The target is a bacterial transglutaminase-like domain-containing protein.

Target sequence: MENELKQTFYCDHGHPDIQAVARSLKAGETDPVAIAKLTFYYVRERFPFGFDLYQRKASETLKQGYGVCWNKSLLLVALLRCNQIPAQFGSIPVRRSFVKPAIGAWYWLANNPFYHCLVHAYLNHRWTIMDVTLDKRTYEAFFLPWGVEWGIDWNGVDDVHLYTESVVGPSVTHPDIDAAINKKMGNTELPKCLAAIGNSYMNRQMWKRAEASATAYAQR

Starting nanobody sequence: EVQLVESGGGLVQAGGSLRLFCAASGFTFDDYITAWLRQAPGKRREWVADIFVLGPPKYADSVKDRFTISRDNAKNTVSLQMNSLKPEDTAIYFCARAKLGDDDGFGLSEDDFDYWGQGTQVTVSS

Predicted complex (target, then binder):
């Protein structure tokens, strides 16, 4: 499993900041499943869902403090590998309507199928599928109330529950992480400067809506 | 032994500012989240903010944009700058620590913290 533990250009788990986080996630733990569960919830909850470019290193996402499926999946892979848990960067084809709750009418710019990123980790003598994309607030604000059910939790044993109506093909792993990211897993992306403007606008709108939804729920 | 000691509490008028400090000792400070929680009279302790050595700090919605949590690694301290204080912010403020990854999406709860300070009183007069 050396390939599933190695550093790459984008999966840069040799970076001091990545190593520091990984060390903290392992502190006092000897069970790989416990380490993986702490790592999963760290990435899911401390990195709010937010649009960013495909070509980002794991250390850059750590500094950025948010990301989408490809950013957060890569960060999870880097942290798991740093703690000697074999991990693979993967993708699964979904209907582009899957992203509509987060971006509204802009979903028509997404390719169909859209290649959603996720993680395969070797735990309990098998490959377990994990999805760290949606923090709890984003899921509850945008996906759950609009009828999209997607497993966001992980119990340490089972694969993530993927909403089968959105899934249109099998999950695949990318042994060459850097090639996959440079190809954007087959997804369409706007030119870099236009993507940066679009991402900033979409993030501002999404975070505003998530905050409003959480405030209304807490006042009930 | 693990110790967290709060300071900087006091009485302040509404709209004012106050800065709290938490001094940590007896453990590897960089391995844990340090958080501020508060308890108003007759209410449960509520999570206010937390910070780790790397990555973004996190805030409760009720204090977002008014409070700023920061850390000083050289002194092993965490501070909470509280601006635009309201009477609703009146509470005993506690410093506590938790493991990275304990937040499952509902914020850190009282059960996630294994060590607590004794608290410092903040009173905001109207």
């Amino acid at each position: 499993m050396e390939n599933e533990l190695k550093q790459t250009f984008y999966c840069d788990h040799g970076h001091p900041d990545i190593q520091a986080v990984a060390r903290s996630l392992k502190a006092g733990e000897t069970d790989p499943v416990a380490i993986a569960k702490l790592t999963f919830y760290y990435v899911r909850e401390r990195f709010p869902f937010g649009f960013d470019l495909y070509q980002r290193k794991a250390s850059e996402t750590l500094k950025q403090g948010y990301g989408v499926c490809w950013n957060k999946s890569l960060l999870l892979v880097a942290l798991l590998r740093c703690n000697q848990i074999p991990a693979q960067f993967g993708s699964i084809p979904v209907r582009r309507s899957f992203v509509k709750p987060a971006i509204g009418a802009w979903y028509w710019l997404a390719n169909n199928p859209f290649y959603h990123c996720l993680v395969h980790a070797y735990l309990n003598h098998r490959w377990t599928i994990m999805d760290v994309t949606l923090d709890k607030r984003t899921y509850e604000a945008f996906f759950l109330p609009w009828g999209v059910e997607w497993g966001i939790d992980w119990n340490g044993v089972d694969d993530v529950h993927l909403y089968t109506e959105s899934v249109v093909g099998p999950s695949v792993t990318h042994p060459d992480i850097d090639a996959a990211i440079n190809k954007k897993m087959g997804n369409t992306e706007l030119p870099k400067c236009l993507a940066a403007i679009g991402n900033s606008y979409m993030n501002r709108q999404m975070w505003k809506r998530a905050e409003a939804s959480a405030t209304a729920y807490a006042q009930r | 032994e693990v110790q967290l000691v709060e300071s900087g509490g006091g009485l302040v008028q509404a709209g004012g500012s106050l800065r709290l400090f938490c001094a940590a000792s007896g453990f590897t400070f960089d391995d844990y989240i340090t958080a501020w929680l508060r308890q108003a009279p007759g209410k449960r302790r509520e999570w206010v903010a937390d910070i780790f050595v790397l990555g973004p700090p996190k805030y409760a919605d009720s204090v977002k944009d008014r409070f700023t949590i920061s850390r000083d690694n050289a002194k092993n301290t965490v501070s909470l700058q509280m601006n635009s204080l309201k009477p609703e912010d009146t509470a005993i403020y506690f410093c506590a620590r938790a493991k990275l990854g304990d937040d499952d999406g509902f914020g850190l709860s009282e059960d996630d913290f294994d060590y607590w300070g004794q608290g410092t009183q903040v009173t905001v007069s109207s």

All structures and binding effects described here come from computation, not measurement.

Does changing the binder's Asp50 to Trp raise, lower or preserve predicted binding? This CDR2 aspartate forms a salt bridge with the target's Arg46.

Result: It lowers it sharply, and the starting design remains the incumbent, the best design so far. The variant cannot be placed reliably on the target, probably because a large neutral ring cannot reproduce the charge pairing.

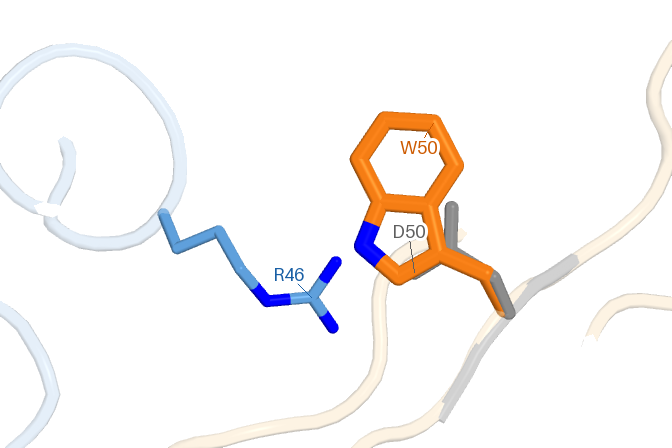
Asp50 to Trp beside target Arg46, with the old side chain gray, the new one orange and the target blue. The close-ups each come from a single predicted structure, whose polar contacts are dashed; some don't hold up in repeat predictions, and the text doesn't count them.

Can Gly105 to Asp, in the binder's CDR3, be regarded as beneficial for engaging the target? The glycine only grazes target Arg44, Glu45 and Lys136.

Result: No, it is predicted to be highly detrimental and is dropped. No dependable binding mode emerges. The loop may need glycine's flexibility, or may have no room for a side chain here.

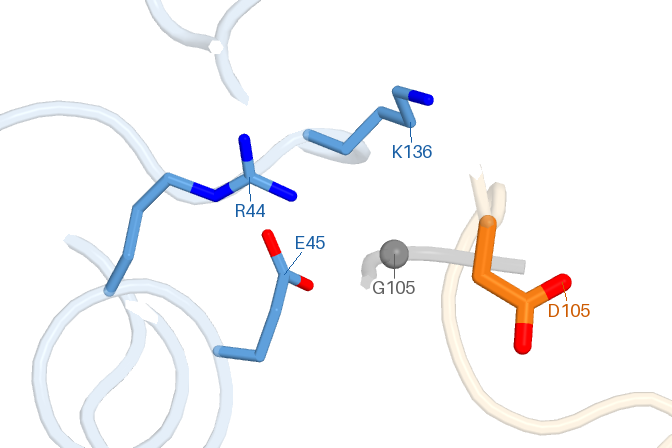
Gly105 to Asp near target Arg44, Glu45 and Lys136.

Is Phe106 to Ser tolerated without loss of predicted affinity? This CDR3 ring rests against the target's Lys136.

Result: Yes, predicted affinity even improves, and the variant becomes the incumbent. Ser106 hydrogen bonds to Lys136, while binder Phe52 loses its contact with target Val21. A small hydroxyl may suit the charged lysine better than a hydrophobic ring does.

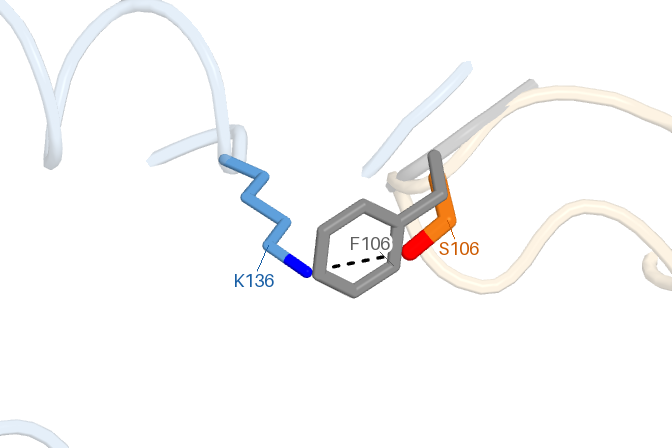
Phe106 to Ser beside target Lys136.

Does Lys58 to Glu strengthen, weaken or preserve modelled binding? In the incumbent, this CDR2 lysine lies against the target's Arg46.

Result: It weakens it greatly, leaving no trustworthy pose, so Lys58 stays. An acid might seem a natural partner for arginine, but target Glu45 is also nearby and could repel it. The packing of lysine's long, flexible chain may matter too.

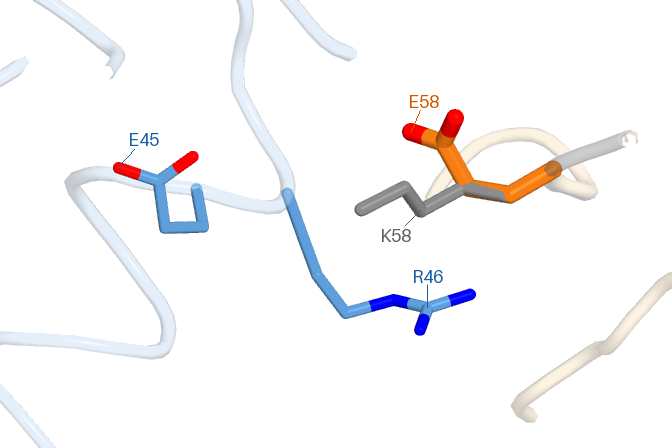
Lys58 to Glu near target Glu45 and Arg46.

Can the binder be expected to benefit from Gly55 to Met? This CDR2 glycine has no consistent contact with the target.

Result: No, the substitution is computed to be very harmful and is set aside. The binder's placement becomes uncertain, and no lost contact at this position explains why. Glycine may permit a turn or a close approach that methionine prevents.

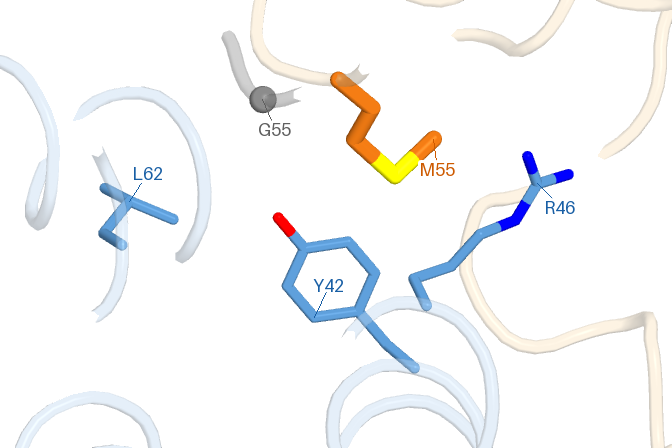
Gly55 to Met near target Tyr42, Arg46 and Leu62.

Are Asp31 to Thr and Asp104 to Lys tolerated together? In CDR1, Asp31 has a backbone hydrogen bond with target Ser24. In CDR3, Asp104 leans on target Tyr41, has a backbone hydrogen bond with Arg44 and sits near the like-charged Asp153.

Result: No, much predicted affinity is lost, and neither substitution is kept. Although lysine could in principle ease the repulsion from Asp153, no convincing complex forms. This step cannot show which substitution is responsible.

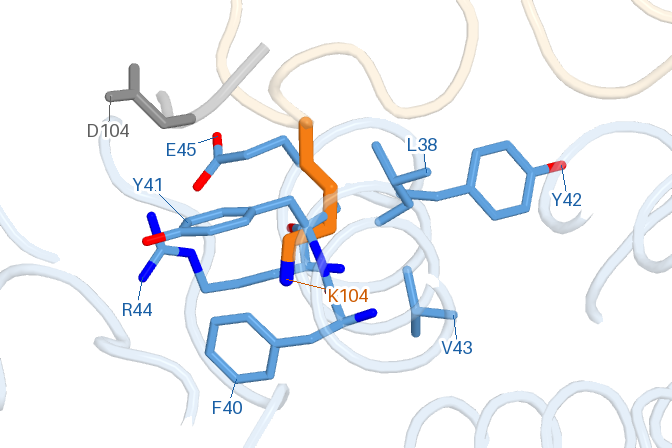
Asp104 to Lys beside the target stretch that includes Tyr41, Tyr42, Arg44 and Glu45.

Does Leu100 to Tyr raise, lower or preserve computed binding? This CDR3 leucine nestles against Leu25 and Tyr42, both in helices of the target.

Result: It lowers it steeply, and the incumbent stands. The variant has no well-defined pose. Tyrosine's longer, rigid side chain and polar tip may fit this hydrophobic patch poorly from position 100.

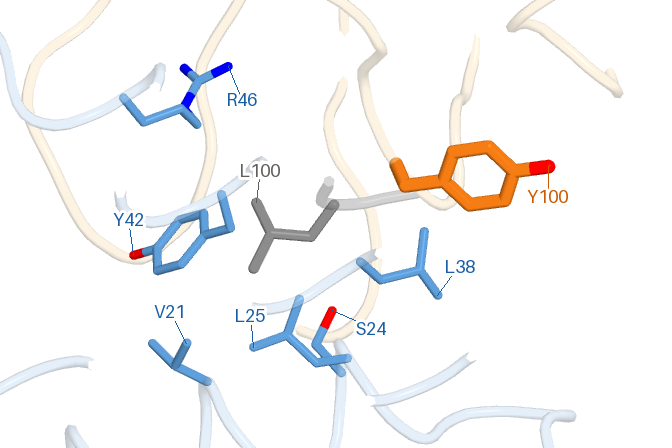
Leu100 to Tyr among target residues including Leu25, Leu38 and Tyr42.

Can Asp50 to Glu be regarded as beneficial? The substitution adds one methylene to the binder acid that pairs with target Arg46.

Result: No, it is strongly detrimental to predicted binding, with no reliable pose, so Asp50 remains. Since both glutamate and tryptophan fare badly, the salt bridge seems to depend on aspartate's short reach as well as its charge.

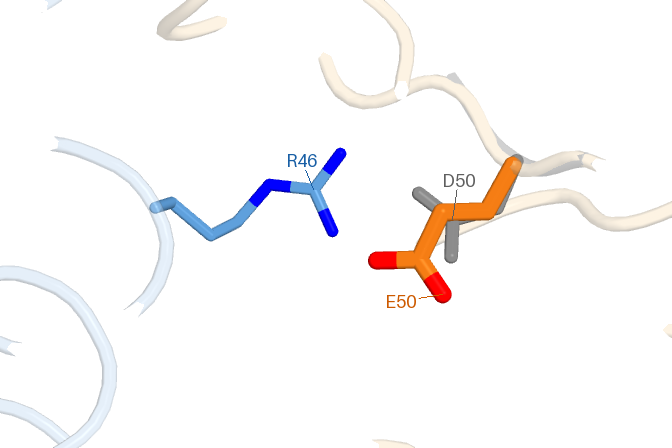
Asp50 to Glu beside target Arg46.

Does the binder tolerate Leu54 to Asn combined with Lys58 to Trp? Both lie in CDR2, where Leu54 touches target Asp17 and Val21, and Lys58 touches target Arg46.

Result: No, modelled affinity falls a long way, and the pair is discarded. No clear arrangement of the complex emerges. Asparagine may give up hydrophobic contact with Val21, and tryptophan may crowd Arg46, but this step does not separate the two.

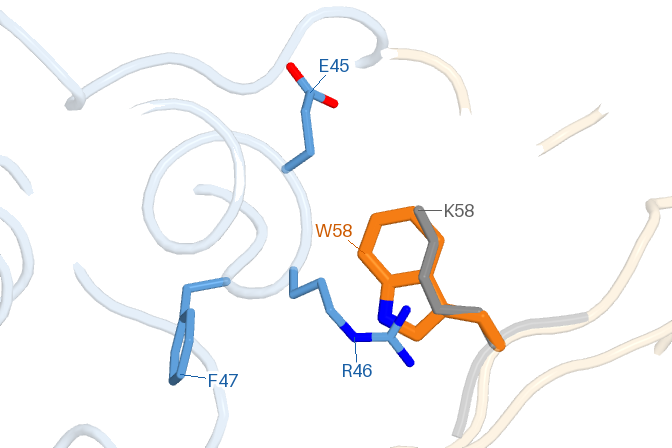
Lys58 to Trp near target Glu45, Arg46 and Phe47.

Is Phe52 to Thr expected to raise, lower or preserve binding? The incumbent's CDR2 phenylalanine sits against target Ser24.

Result: It lowers predicted binding, so Phe52 is retained. Thr52 merely brushes target Arg46. Binder Leu54 gains contact with target Leu62, and binder Lys58 hydrogen bonds to the backbone of target Glu45. Binder Asp31 trades its backbone hydrogen bond with Ser24 for another to the same residue, while binder Lys99 loses its bond to the backbone of target Ala27. The gains apparently do not replace the ring's broad packing surface.

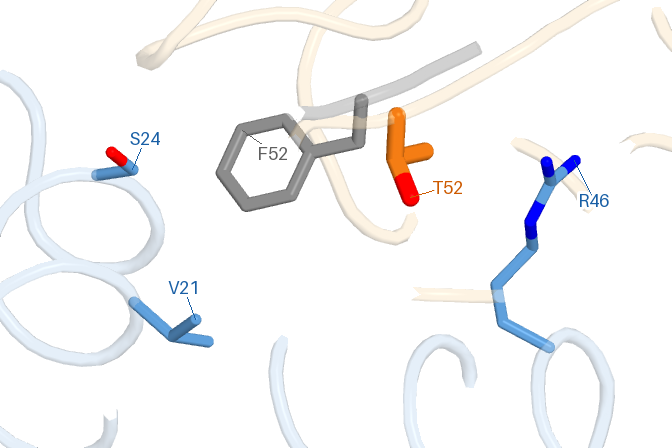
Phe52 to Thr near target Val21, Ser24 and Arg46.

Can Gly105 to Glu be counted as helpful for engaging the target? The binder's glycine lies just within reach of target Arg44, Glu45 and Lys136.

Result: No, it is predicted to do considerable harm, and Gly105 stays. As with aspartate, the binder finds no settled position. Crowding, backbone strain or repulsion from Glu45 could each explain both outcomes.

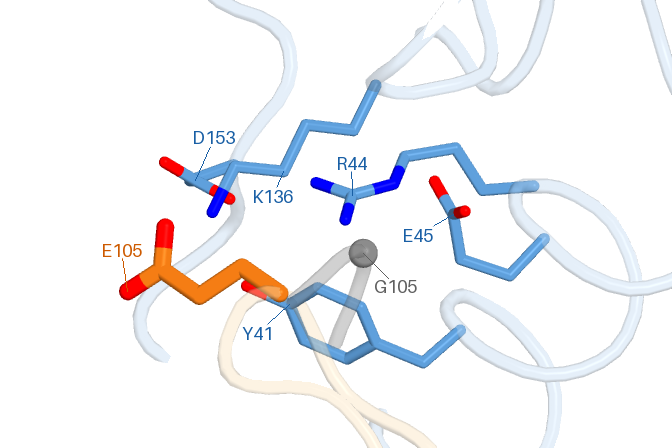
Gly105 to Glu near target Tyr41, Arg44, Glu45, Lys136 and Asp153.

Is Asp31 to Gly tolerated without loss of computed affinity? This binder residue meets target Ser24 through a backbone hydrogen bond.

Result: No, the computed loss is large, the pose is unresolved, and the incumbent is unchanged. The contact alone does not explain this, since glycine can also make backbone bonds. Added flexibility may unsettle CDR1.

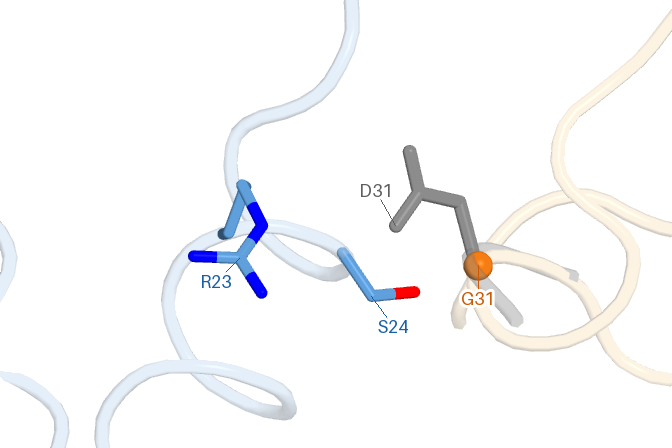
Asp31 to Gly beside target Arg23 and Ser24.

Does Gly101 to Met raise, lower or preserve predicted binding? This CDR3 glycine makes only faint contact with target Leu38, Tyr41 and Tyr42.

Result: It raises it, and Met101 joins Ser106 in the incumbent. The methionine itself only skims Leu38, but other contacts shift. Binder Asp30 takes over the backbone hydrogen bond to target Ser24 from Asp31, while binder Phe52 and Val53 gain packing against target Tyr42 and Val21, respectively. Binder Lys99 loses its bond to target Ala27, and binder Asp104 its packing against Tyr41. The benefit therefore looks indirect, perhaps a better seating of CDR2 against the helices.

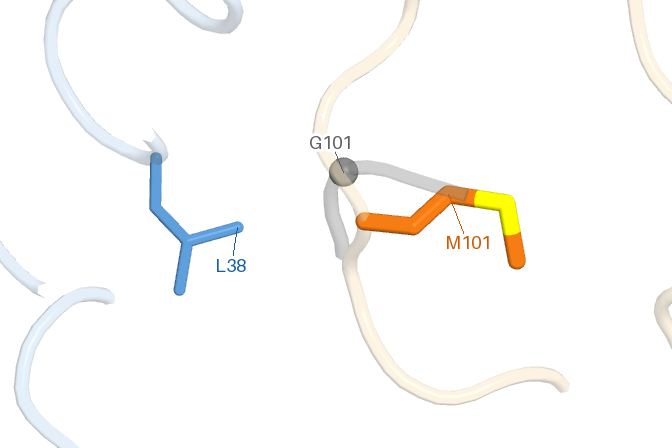
Gly101 to Met beside target Leu38.

Can Lys58 to Trp, on its own, be regarded as beneficial? The binder's lysine still rests on target Arg46.

Result: No, it is detrimental to modelled binding and is not carried forward. Trp58 contacts both Glu45 and Arg46 of the target. Salt bridges appear from binder Lys64 to target Glu211 and from binder Asp104 to target Lys136, which also regains a hydrogen bond with binder Ser106. However, binder Pro56 loses its backbone hydrogen bond with Arg46, and binder Asp103 its packing against Glu45. The geometry around Arg46 may count for more than the added contacts.

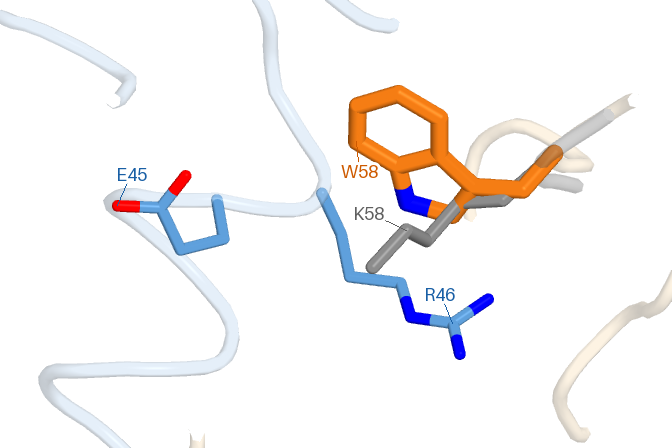
Lys58 to Trp beside target Glu45 and Arg46.

Are Leu100 to Pro and Asp104 to Phe tolerated together without loss of predicted affinity? In the incumbent's CDR3, Leu100 now touches target Leu25 and Leu38, and Asp104 has a backbone hydrogen bond with target Arg44.

Result: Yes, predicted affinity even improves, and both enter the incumbent. Pro100 has no lasting target contact, whereas Phe104 lies against target Leu25, Leu38, Tyr41, Tyr42 and Arg46. Binder Asp50 adds a backbone hydrogen bond with Arg46, although binder Pro56 no longer packs against that arginine. Binder Asp103 leaves target Glu45 and replaces its neighbour Asp102 against Tyr41. Phenylalanine plausibly takes over the patch that leucine vacates while proline reshapes the loop, but neither substitution can be credited alone.

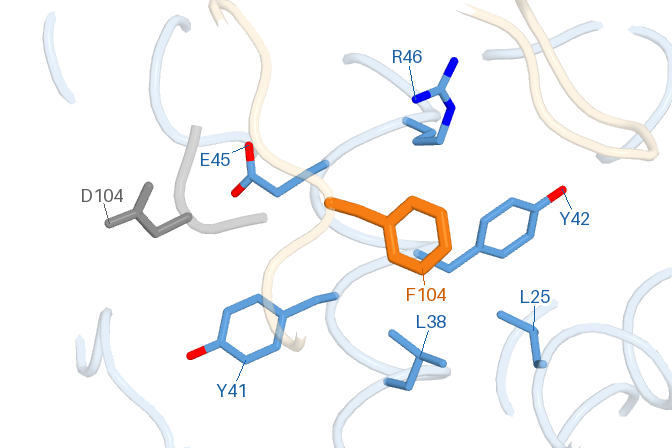
Asp104 to Phe among target Leu25, Leu38, Tyr41, Tyr42, Glu45 and Arg46.

The best design overall carries Leu100 to Pro, Gly101 to Met, Asp104 to Phe and Phe106 to Ser. It ranks far above the start in predicted binding, and its interface is modelled with confidence.

Final sequence: EVQLVESGGGLVQAGGSLRLFCAASGFTFDDYITAWLRQAPGKRREWVADIFVLGPPKYADSVKDRFTISRDNAKNTVSLQMNSLKPEDTAIYFCARAKPMDDFGSGLSEDDFDYWGQGTQVTVSS

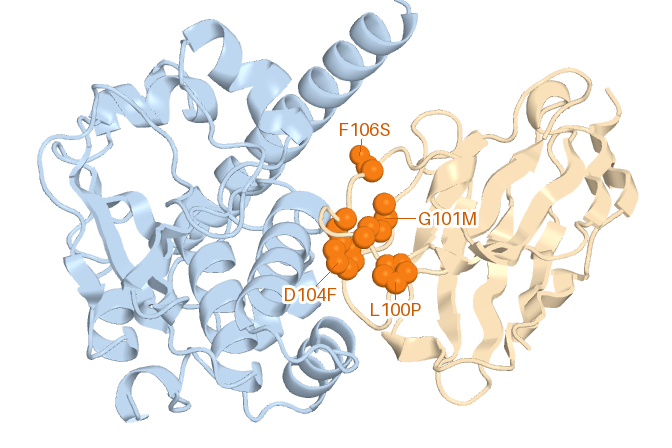
The final complex, with the target pale blue, the binder pale orange and side chains that differ from the start as orange spheres.

Against this target, the predictions favor a binder that holds target Arg46 closely and covers the neighbouring hydrophobic helical surface. Around Arg46, that means a short acid at binder position 50, the backbone hydrogen bond of Pro56 and a slender lysine at 58. The helices are met by an aromatic ring at 52 and aliphatic side chains at 53 and 54, which between them contact target Val21, Leu25 and Tyr42.

In CDR3, the predictions favor phenylalanine at 104, paired with proline at 100, to cover target Leu25, Leu38, Tyr41 and Tyr42. They also prefer methionine at 101 and serine at 106, though neither is a main contact in the final complex. Binder Asp61 and Asp102 add salt bridges to target Arg137 and Lys37, respectively, but no step tests their importance.

The binder changes to avoid, by the same predictions, are a larger residue at 50, threonine at 52, glutamate or tryptophan at 58, tyrosine at 100 and glycine at 31. Methionine at 55 and acids at 105 are also strongly disfavored, so a glycine that makes little contact should not be assumed to be free for substitution.